Target, Staphylococcus protein VraC: MQHCSNVGHSETRMLIIDEFELQAYQASFHYAENDIPPLFFARFWHVFELFQPFITLPITLVETQVTQNAPLPKQPHVQATLTLLEATKIKHFERYRFEMNVNDVLTVHHTFIKQVKL

Starting nanobody, numbered sequentially along the chain: QVQLVESGGGVVQTGDSLMLSCTVSGHISGIKTMGWFRQTPRKQREFVAAIRRSDDDTIYGNSVKGRFTVSRDNAKNMVYLRMNSLKPEDTAVYFCAVQLGNFLNPDALALYVYWGQGTQVTVSS

The two are predicted to dock like this:
């Protein structure tokens, strides 16, 4: 099982929000200008070293969960923490669960699976 | 830091063919998958087609399989959508988008991080 030793590991980064990119995303998905779409933060997963090994793997995203307890402040910088919550083998596949926590108010979970040959 | 611009949309007749283009510029080295989506008013974006940059493997939505072909030109940093045998139900705004990963299910909207402005395709009966 690749990456099992990294379970529970987390990585914190200061994310830089480009106002032009945010406005383009909001317009494309019909969000208001003061509303930061939760999935806008998908663009930041690649900056985390913890996620780098997964970018090239043949994995399938099977679940996305978003929880938001308060509005995100509209700031040029926000703190985010990426955590590998799970790396388990289940029969013929491996399951990986990640959590990105943004500014302690937004949480995005992604669950990926990778098929394993017998 | 990635910009996507679609072109080639227009008004065509049922049965016609049309080719859409998407120019990808900026910091493109991290892009792994290039895709096309479409949207009609009051509906979620529907996956159309995607091509993986590493091996040119292609995946199509069920409603367009056999009629549409996605391709790319690495030298020009472009991705194309050739649409044959167009039907009125293909009428939509078509969007180009990119992923930074080599995921097996390119129909998941959550995986696409940069999006173009869209180009309108209208198919008359």
């Amino acid at each position: 099982m690749q990456h099992c030793s990294n379970v529970g590991h987390s990585e914190t980064r200061m994310l830089i929000i480009d106002e032009f990119e945010l406005q383009a995303y909001q317009a494309s998905f019909h969000y208001a200008e003061n509303d930061i779409p939760p999935l806008f933060f998908a663009r930041f997963w690649h900056v985390f070293e913890l996620f780098q090994p997964f970018i090239t793997l043949p994995i399938t995203l099977v679940e996305t969960q978003v929880t938001q307890n308060a509005p995100l402040p509209k700031q040029p910088h926000v703190q985010a923490t990426l955590t590998l919550l799970e790396a388990t083998k289940i029969k013929h596949f491996e399951r990986y669960r990640f959590e990105m926590n943004v500014n302690d108010v937004l949480t995005v979970h992604h669950t990926f699976i990778k098929q394993v040959k017998l | 830091q990635v910009q996507l611009v679609e072109s080639g949309g227009g008004v065509v007749q049922t049965g016609d063919s049309l080719m859409l283009s998407c120019t990808v510029s900026g910091h493109i080295s991290g892009i792994k998958t290039m895709g096309w989506f479409r949207q009609t008013p009051r509906k979620q974006r529907e996956f159309v087609a995607a091509i993986r940059r590493s091996d040119d493997d292609t995946i199509y939505g069920n409603s367009v399989k056999g009629r549409f072909t996605v391709s790319r030109d690495n030298a020009k940093n472009m991705v194309y959508l050739r649409m044959n045998s167009l039907k009125p139900e293909d009428t939509a705004v078509y969007f180009c988008a990119v992923q930074l990963g080599n995921f097996l299910n390119p129909d998941a909207l959550a995986l696409y991080v940069y999006w173009g402005q869209g180009t309108q395709v209208t198919v008359s009966s």

All structures and binding effects here are computed, and none has been tested experimentally.

Problem: Suppose the binder receives K32Y. Would that be an upgrade for binding?

Solution: Yes, a predicted upgrade, and this variant becomes the parent, the design that receives further edits. Neither lysine nor tyrosine at this CDR1 position touches the target steadily, so direct contacts do not explain the gain. Elsewhere, binder Q1 and Q3 settle against target F20.

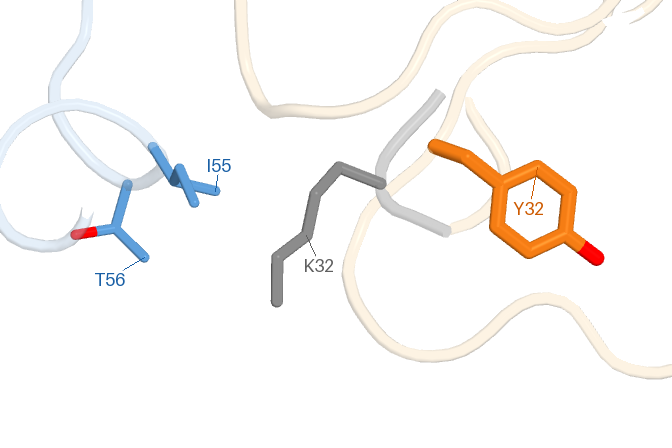
K32Y near target I55 and T56, with the old side chain gray, the new one orange and target residues blue. These views use one predicted model apiece and draw its polar contacts as dashes; some don't hold up in repeat predictions, and the text doesn't count them.

Problem: Which better describes the L104N, A110F, L111F variant: stronger than the parent, or weaker?

Solution: A weaker binder, as modeled, so the parent stays. In CDR3, N104 keeps the backbone hydrogen bond to target I59. F110 rests against target L39, L61 and T64, while F111 reaches beyond target L61 to A42, W45, H110 and F112. Two adjacent rings may crowd this surface, but no edit is isolated.

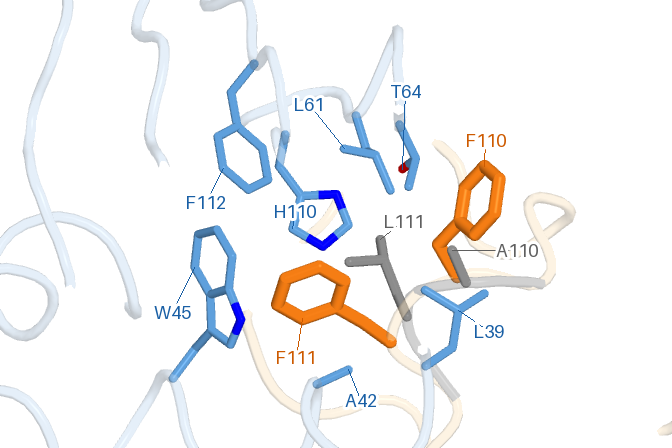
L111F and A110F among target L39, W45, L61, T64 and F112.

Problem: Is the pair G30R and A110E deleterious to binding?

Solution: No, it is predicted to be advantageous, and both edits carry forward. R30 in CDR1 reaches target H46, where glycine had no steady contact. Whereas alanine only grazed the surface, E110 lies against target L39, L61 and T64 and hydrogen-bonds to T64. Glutamate plausibly suits this mixed patch by combining a carbon stem with a polar tip, though either edit could drive the gain.

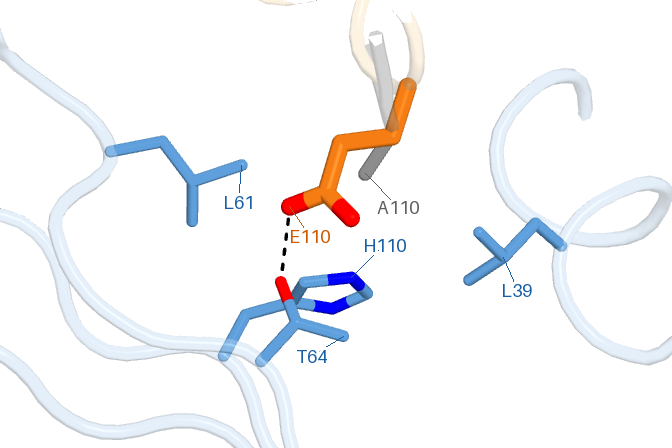
A110E with target L39, L61, T64 and H110.

Problem: What impact does A108L have on binding strength?

Solution: Predicted strength is essentially unaffected, and the parent stays. Unlike alanine, this CDR3 leucine meets target L61, but the added hydrophobic contact seems worth little alone.

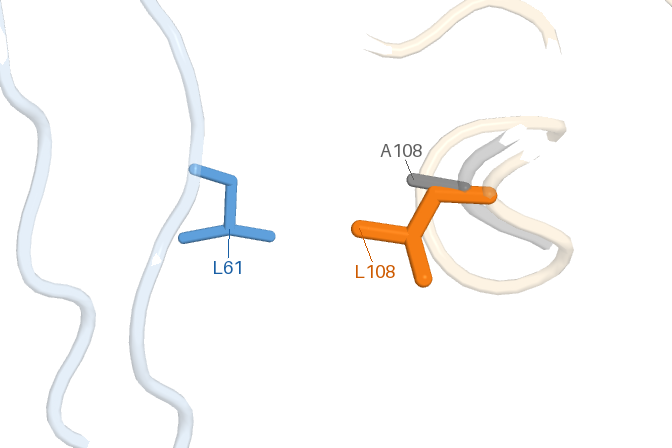
A108L beside target L61.

Problem: Could you check whether R30M, L111F and Y114T give the target a stronger partner?

Solution: No, a weaker one is predicted, and the edits are dropped. F111 again spreads over more target residues than leucine. However, M30 only brushes target H46, and T114 in CDR3 loses tyrosine's contacts with target E21 and R43. Either those losses or the bulkier ring could be responsible.

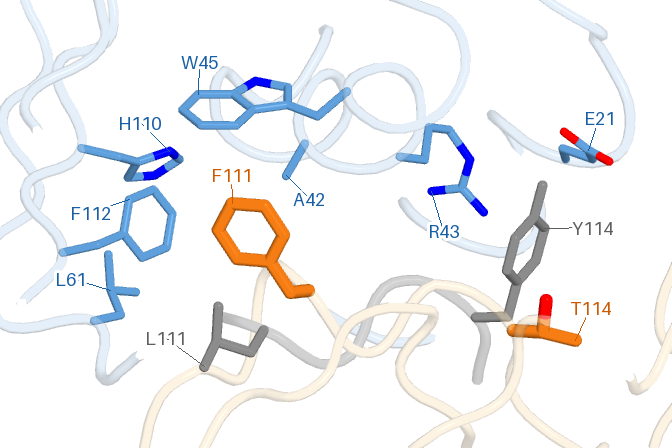
L111F and Y114T with target E21, R43, W45, L61 and F112.

Problem: Suppose someone swaps in L100D. Would that be an upgrade?

Solution: No, a large predicted downgrade, so leucine stays. This CDR3 leucine lightly touches target R43, H46 and I55. Aspartate gains a hydrogen bond to H46, but binder Y32 parts from target I55 and binder Y114 from target E21. Taking a charge partly out of water may cost more than the bond repays.

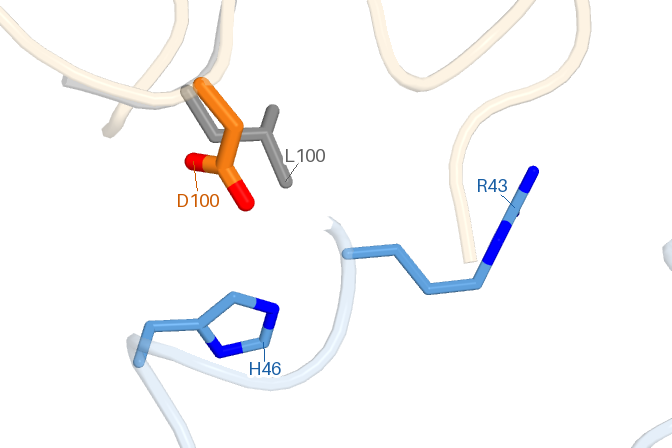
L100D with target R43 and H46.

Problem: Is the Y32H, L111D variant a stronger binder than the parent, or a weaker one?

Solution: A far weaker one by prediction, and it is discarded. In the parent, Y32 leans on target I55 and L111 on target W45 and L61. The variant cannot be placed reliably, so its contacts are unknown. A carboxylate probably suits that hydrophobic patch poorly, though losing tyrosine may also matter.

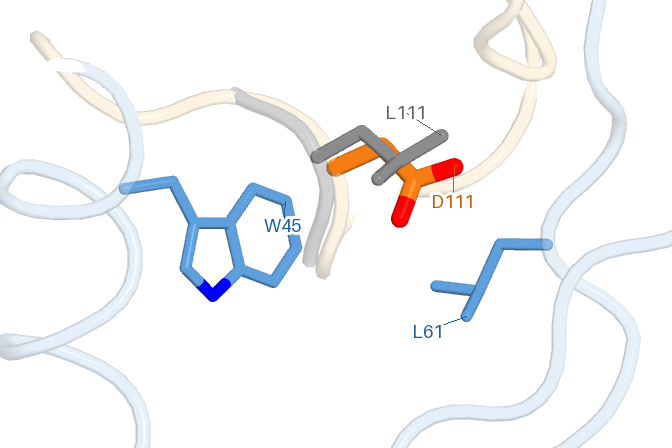
L111D laid onto the parent's pose, with target W45 and L61.

Problem: Are Y32W, F103M and Y114M together deleterious to binding?

Solution: Yes, severely so in the model, and none is kept. M103 in CDR3 retains phenylalanine's contacts with target W45, I59 and F112 and adds F51. W32 merely skims target I55 and T56, while M114 leaves target R43 and hardly reaches E21. Hydrophobic character alone apparently cannot replace the parent's side-chain shapes.

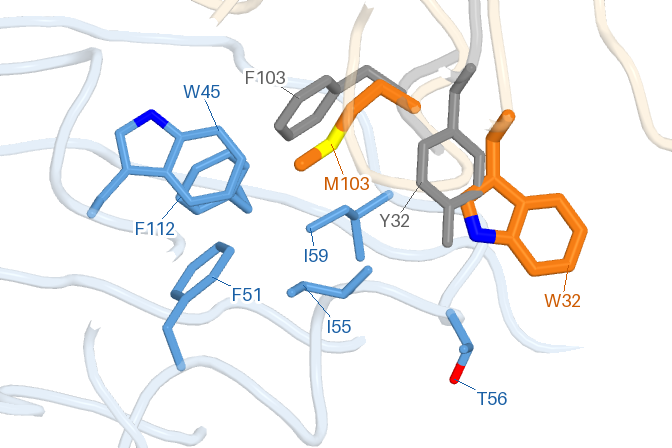
F103M and Y32W with target W45, F51, I55, I59 and F112.

Problem: How does Y32Q affect binding strength?

Solution: Computed strength falls sharply, so tyrosine stays. Glutamine scarcely reaches target I55, and binder L104 and E110 lose their packing against target I59 and T64, respectively. This single edit suggests that tyrosine's ring, lying against I55, helps seat the wider interface.

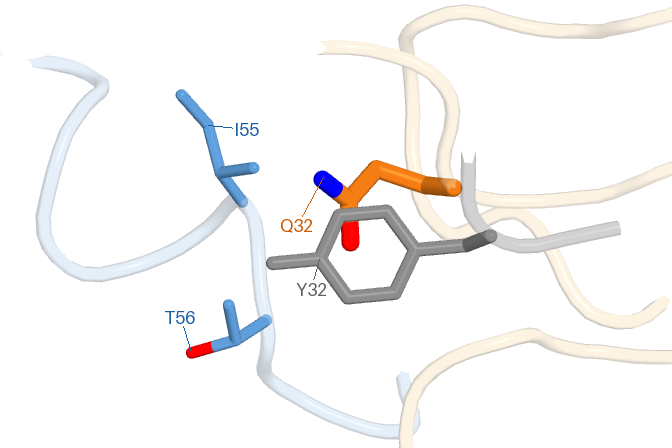
Y32Q near target I55 and T56.

Problem: Do R30Q and Y32D give the target a stronger partner than the parent?

Solution: No, a much weaker one is expected, and the parent stands. Neither new residue holds a steady contact, so these CDR1 positions release target H46 and I55. The smaller polar side chains probably lack the reach and surface to hold them.

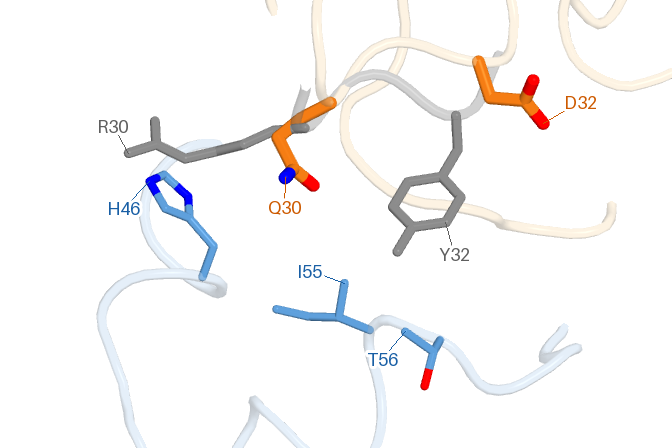
R30Q and Y32D with target H46, I55 and T56.

Problem: Suppose Y32L, L100N and Y114F go in together. Would binding be upgraded?

Solution: No, the model shows a large downgrade, and all are dropped. L32 only grazes target I55, and N100 remains marginal beside target R43 and H46. F114 keeps target E21 but loses R43, and binder framework R45 loses a hydrogen bond to target S28. The blame cannot be divided, although the result fits a preference for tyrosine at binder position 32.

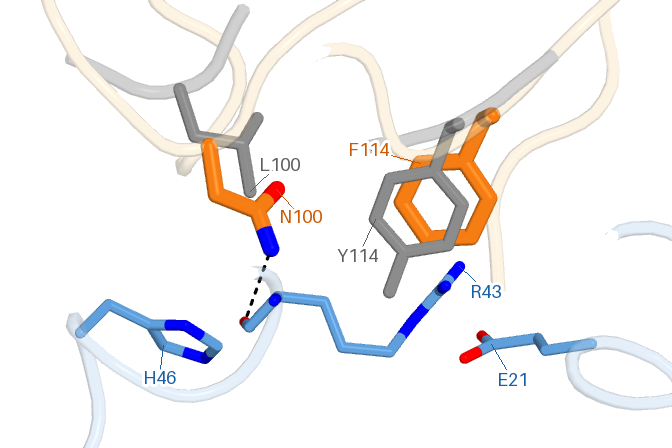
Y114F and L100N with target E21, R43 and H46.

Problem: Which describes the L104R, E110F variant: stronger than the parent, or weaker?

Solution: Weaker, by prediction, so the parent remains. R104 preserves leucine's contacts with target P58 and I59, including the backbone bond. F110 still touches target L39 and L61 but gives up both contact and hydrogen bond with T64. That makes losing glutamate's polar tip the likelier cause, without proving it.

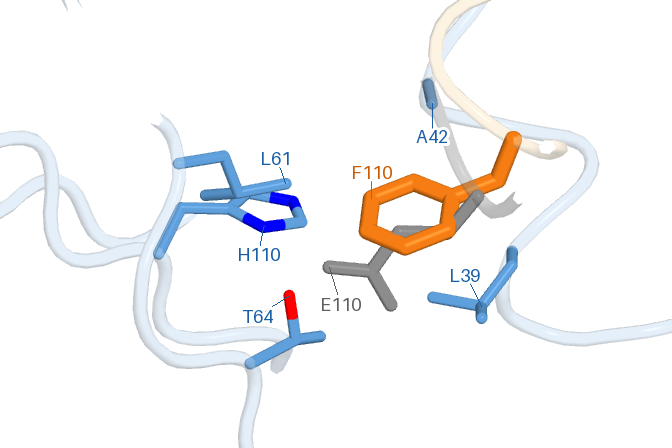
E110F with target L39, L61, T64 and H110.

Problem: Is N102F deleterious to binding of the target?

Solution: Yes, it is predicted to be highly deleterious, and asparagine stays. Both CDR3 residues bond backbone to backbone with target I55 and touch T56 and L57. Phenylalanine adds target P58 but cannot supply asparagine's hydrogen bond to the T56 backbone. The small amide may help fix the loop's shape.

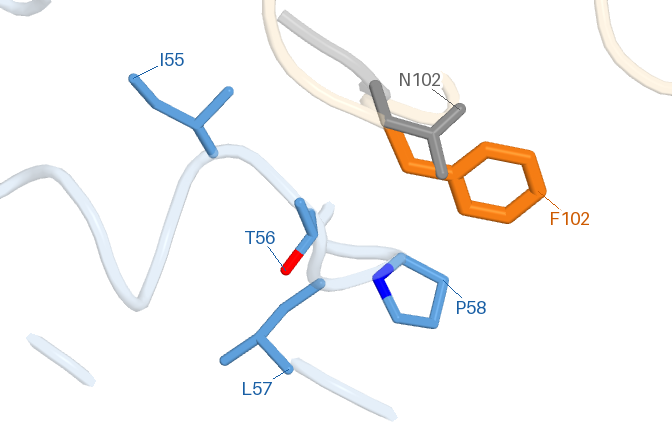
N102F along target I55, T56, L57 and P58.

Problem: What is the impact of L104Q, P106R and A108L on binding strength?

Solution: Predicted strength increases, and this variant becomes the parent. Q104 keeps leucine's contacts with target P58 and I59, while R106, like proline, has no steady partner. L108 meets target L61, and binder E110 gains a hydrogen bond to target H110. Since A108L alone is neutral, the gain presumably needs at least one of the other edits, perhaps through a subtle resettling of CDR3.

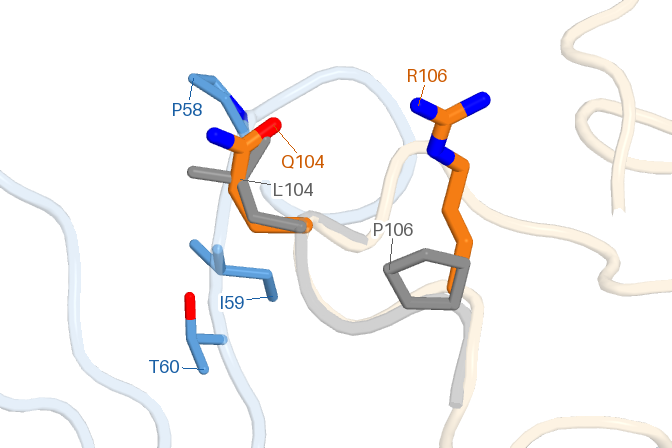
L104Q and P106R near target P58, I59 and T60.

Problem: Could you check whether G101Y makes a stronger partner for the target?

Solution: No, a weaker one in the model, so glycine stays. Where this CDR3 glycine just brushes target I55, tyrosine contacts target A42, W45, H46, F51 and I55 and hydrogen-bonds to the helix backbone. Meanwhile, binder R45 loosens from target S28 and F29, and binder L108 leaves target L61. Accommodating the ring may displace the binder elsewhere.

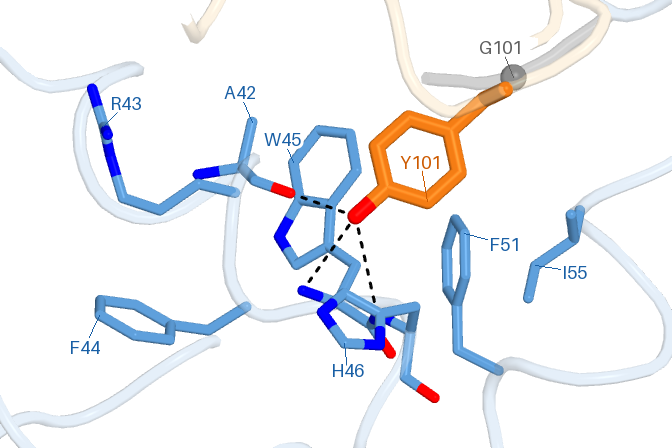
G101Y among target A42, W45, H46, F51 and I55.

Problem: Suppose someone introduces R30Y, N102E and E110N. Is that an upgrade?

Solution: No, a predicted downgrade, and the parent is retained. Y30 maintains the contact with target H46. E102 loses the hydrogen bond to the target T56 backbone, and N110 keeps only target L39, giving up L61 and the bonds to T64 and H110. The lost polar links are plausible causes, though none is isolated.

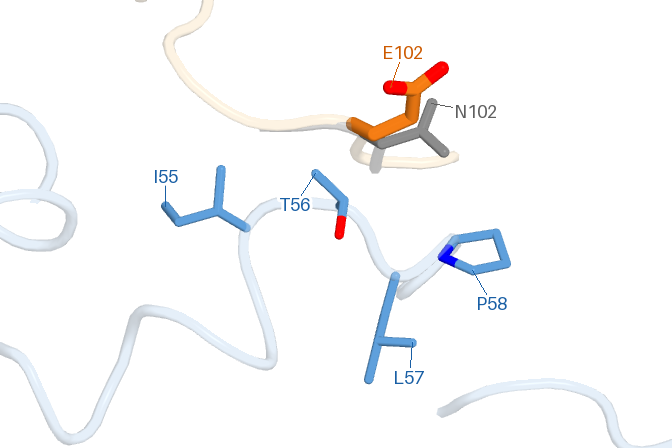
N102E beside target I55, T56, L57 and P58.

Problem: Is the Q104E variant stronger or weaker than the parent?

Solution: Neither; it is predicted to bind about equally, and glutamine stays. Glutamate keeps the contacts with target P58 and I59 and the backbone bond to I59. That bond survives every substitution tried here, suggesting that the main chain does much of the work.

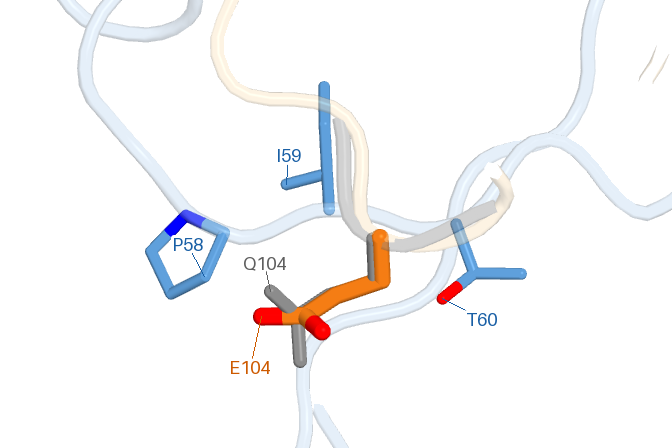
Q104E with target P58, I59 and T60.

The best design overall carries G30R, K32Y, L104Q, P106R, A108L and A110E. It is predicted to bind far better than the starting nanobody, with a confidently modeled interface.

Final sequence: QVQLVESGGGVVQTGDSLMLSCTVSGHISRIYTMGWFRQTPRKQREFVAAIRRSDDDTIYGNSVKGRFTVSRDNAKNMVYLRMNSLKPEDTAVYFCAVQLGNFQNRDLLELYVYWGQGTQVTVSS

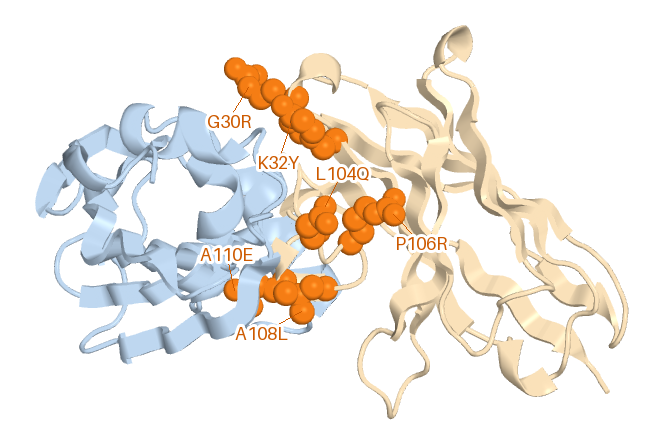
The whole final complex, with the target pale blue, the binder pale orange and side chains that differ from the start as orange spheres.

The predictions favor a binder whose CDR3 pairs its backbone with target I55 and I59 through positions 102 and 104. Position 102 does best with asparagine, which also bonds to the target T56 backbone, while 104 accepts glutamine or glutamate. Hydrophobic F103 and L111 together cover target W45, I59, L61 and F112. At binder position 110, the favored designs carry glutamate, long enough to lie along target L39 and L61 and polar enough to bond with T64 and H110.

Around this center, the predictions favor binder Y32 against target I55, binder R30 against target H46 and binder Y114 against target E21 and R43. The unedited framework residues R45 and W115 cover the target helix bearing Y25, S28 and F29.

The models argue against replacing binder Y32, placing aspartate at 100 or adding rings at 101 or 102. Less certainly, because those edits come in combinations, they disfavor phenylalanine at 110 or 111 and aspartate at 111. Extra contacts alone are a poor guide to predicted binding, especially when they come at the expense of existing hydrogen bonds.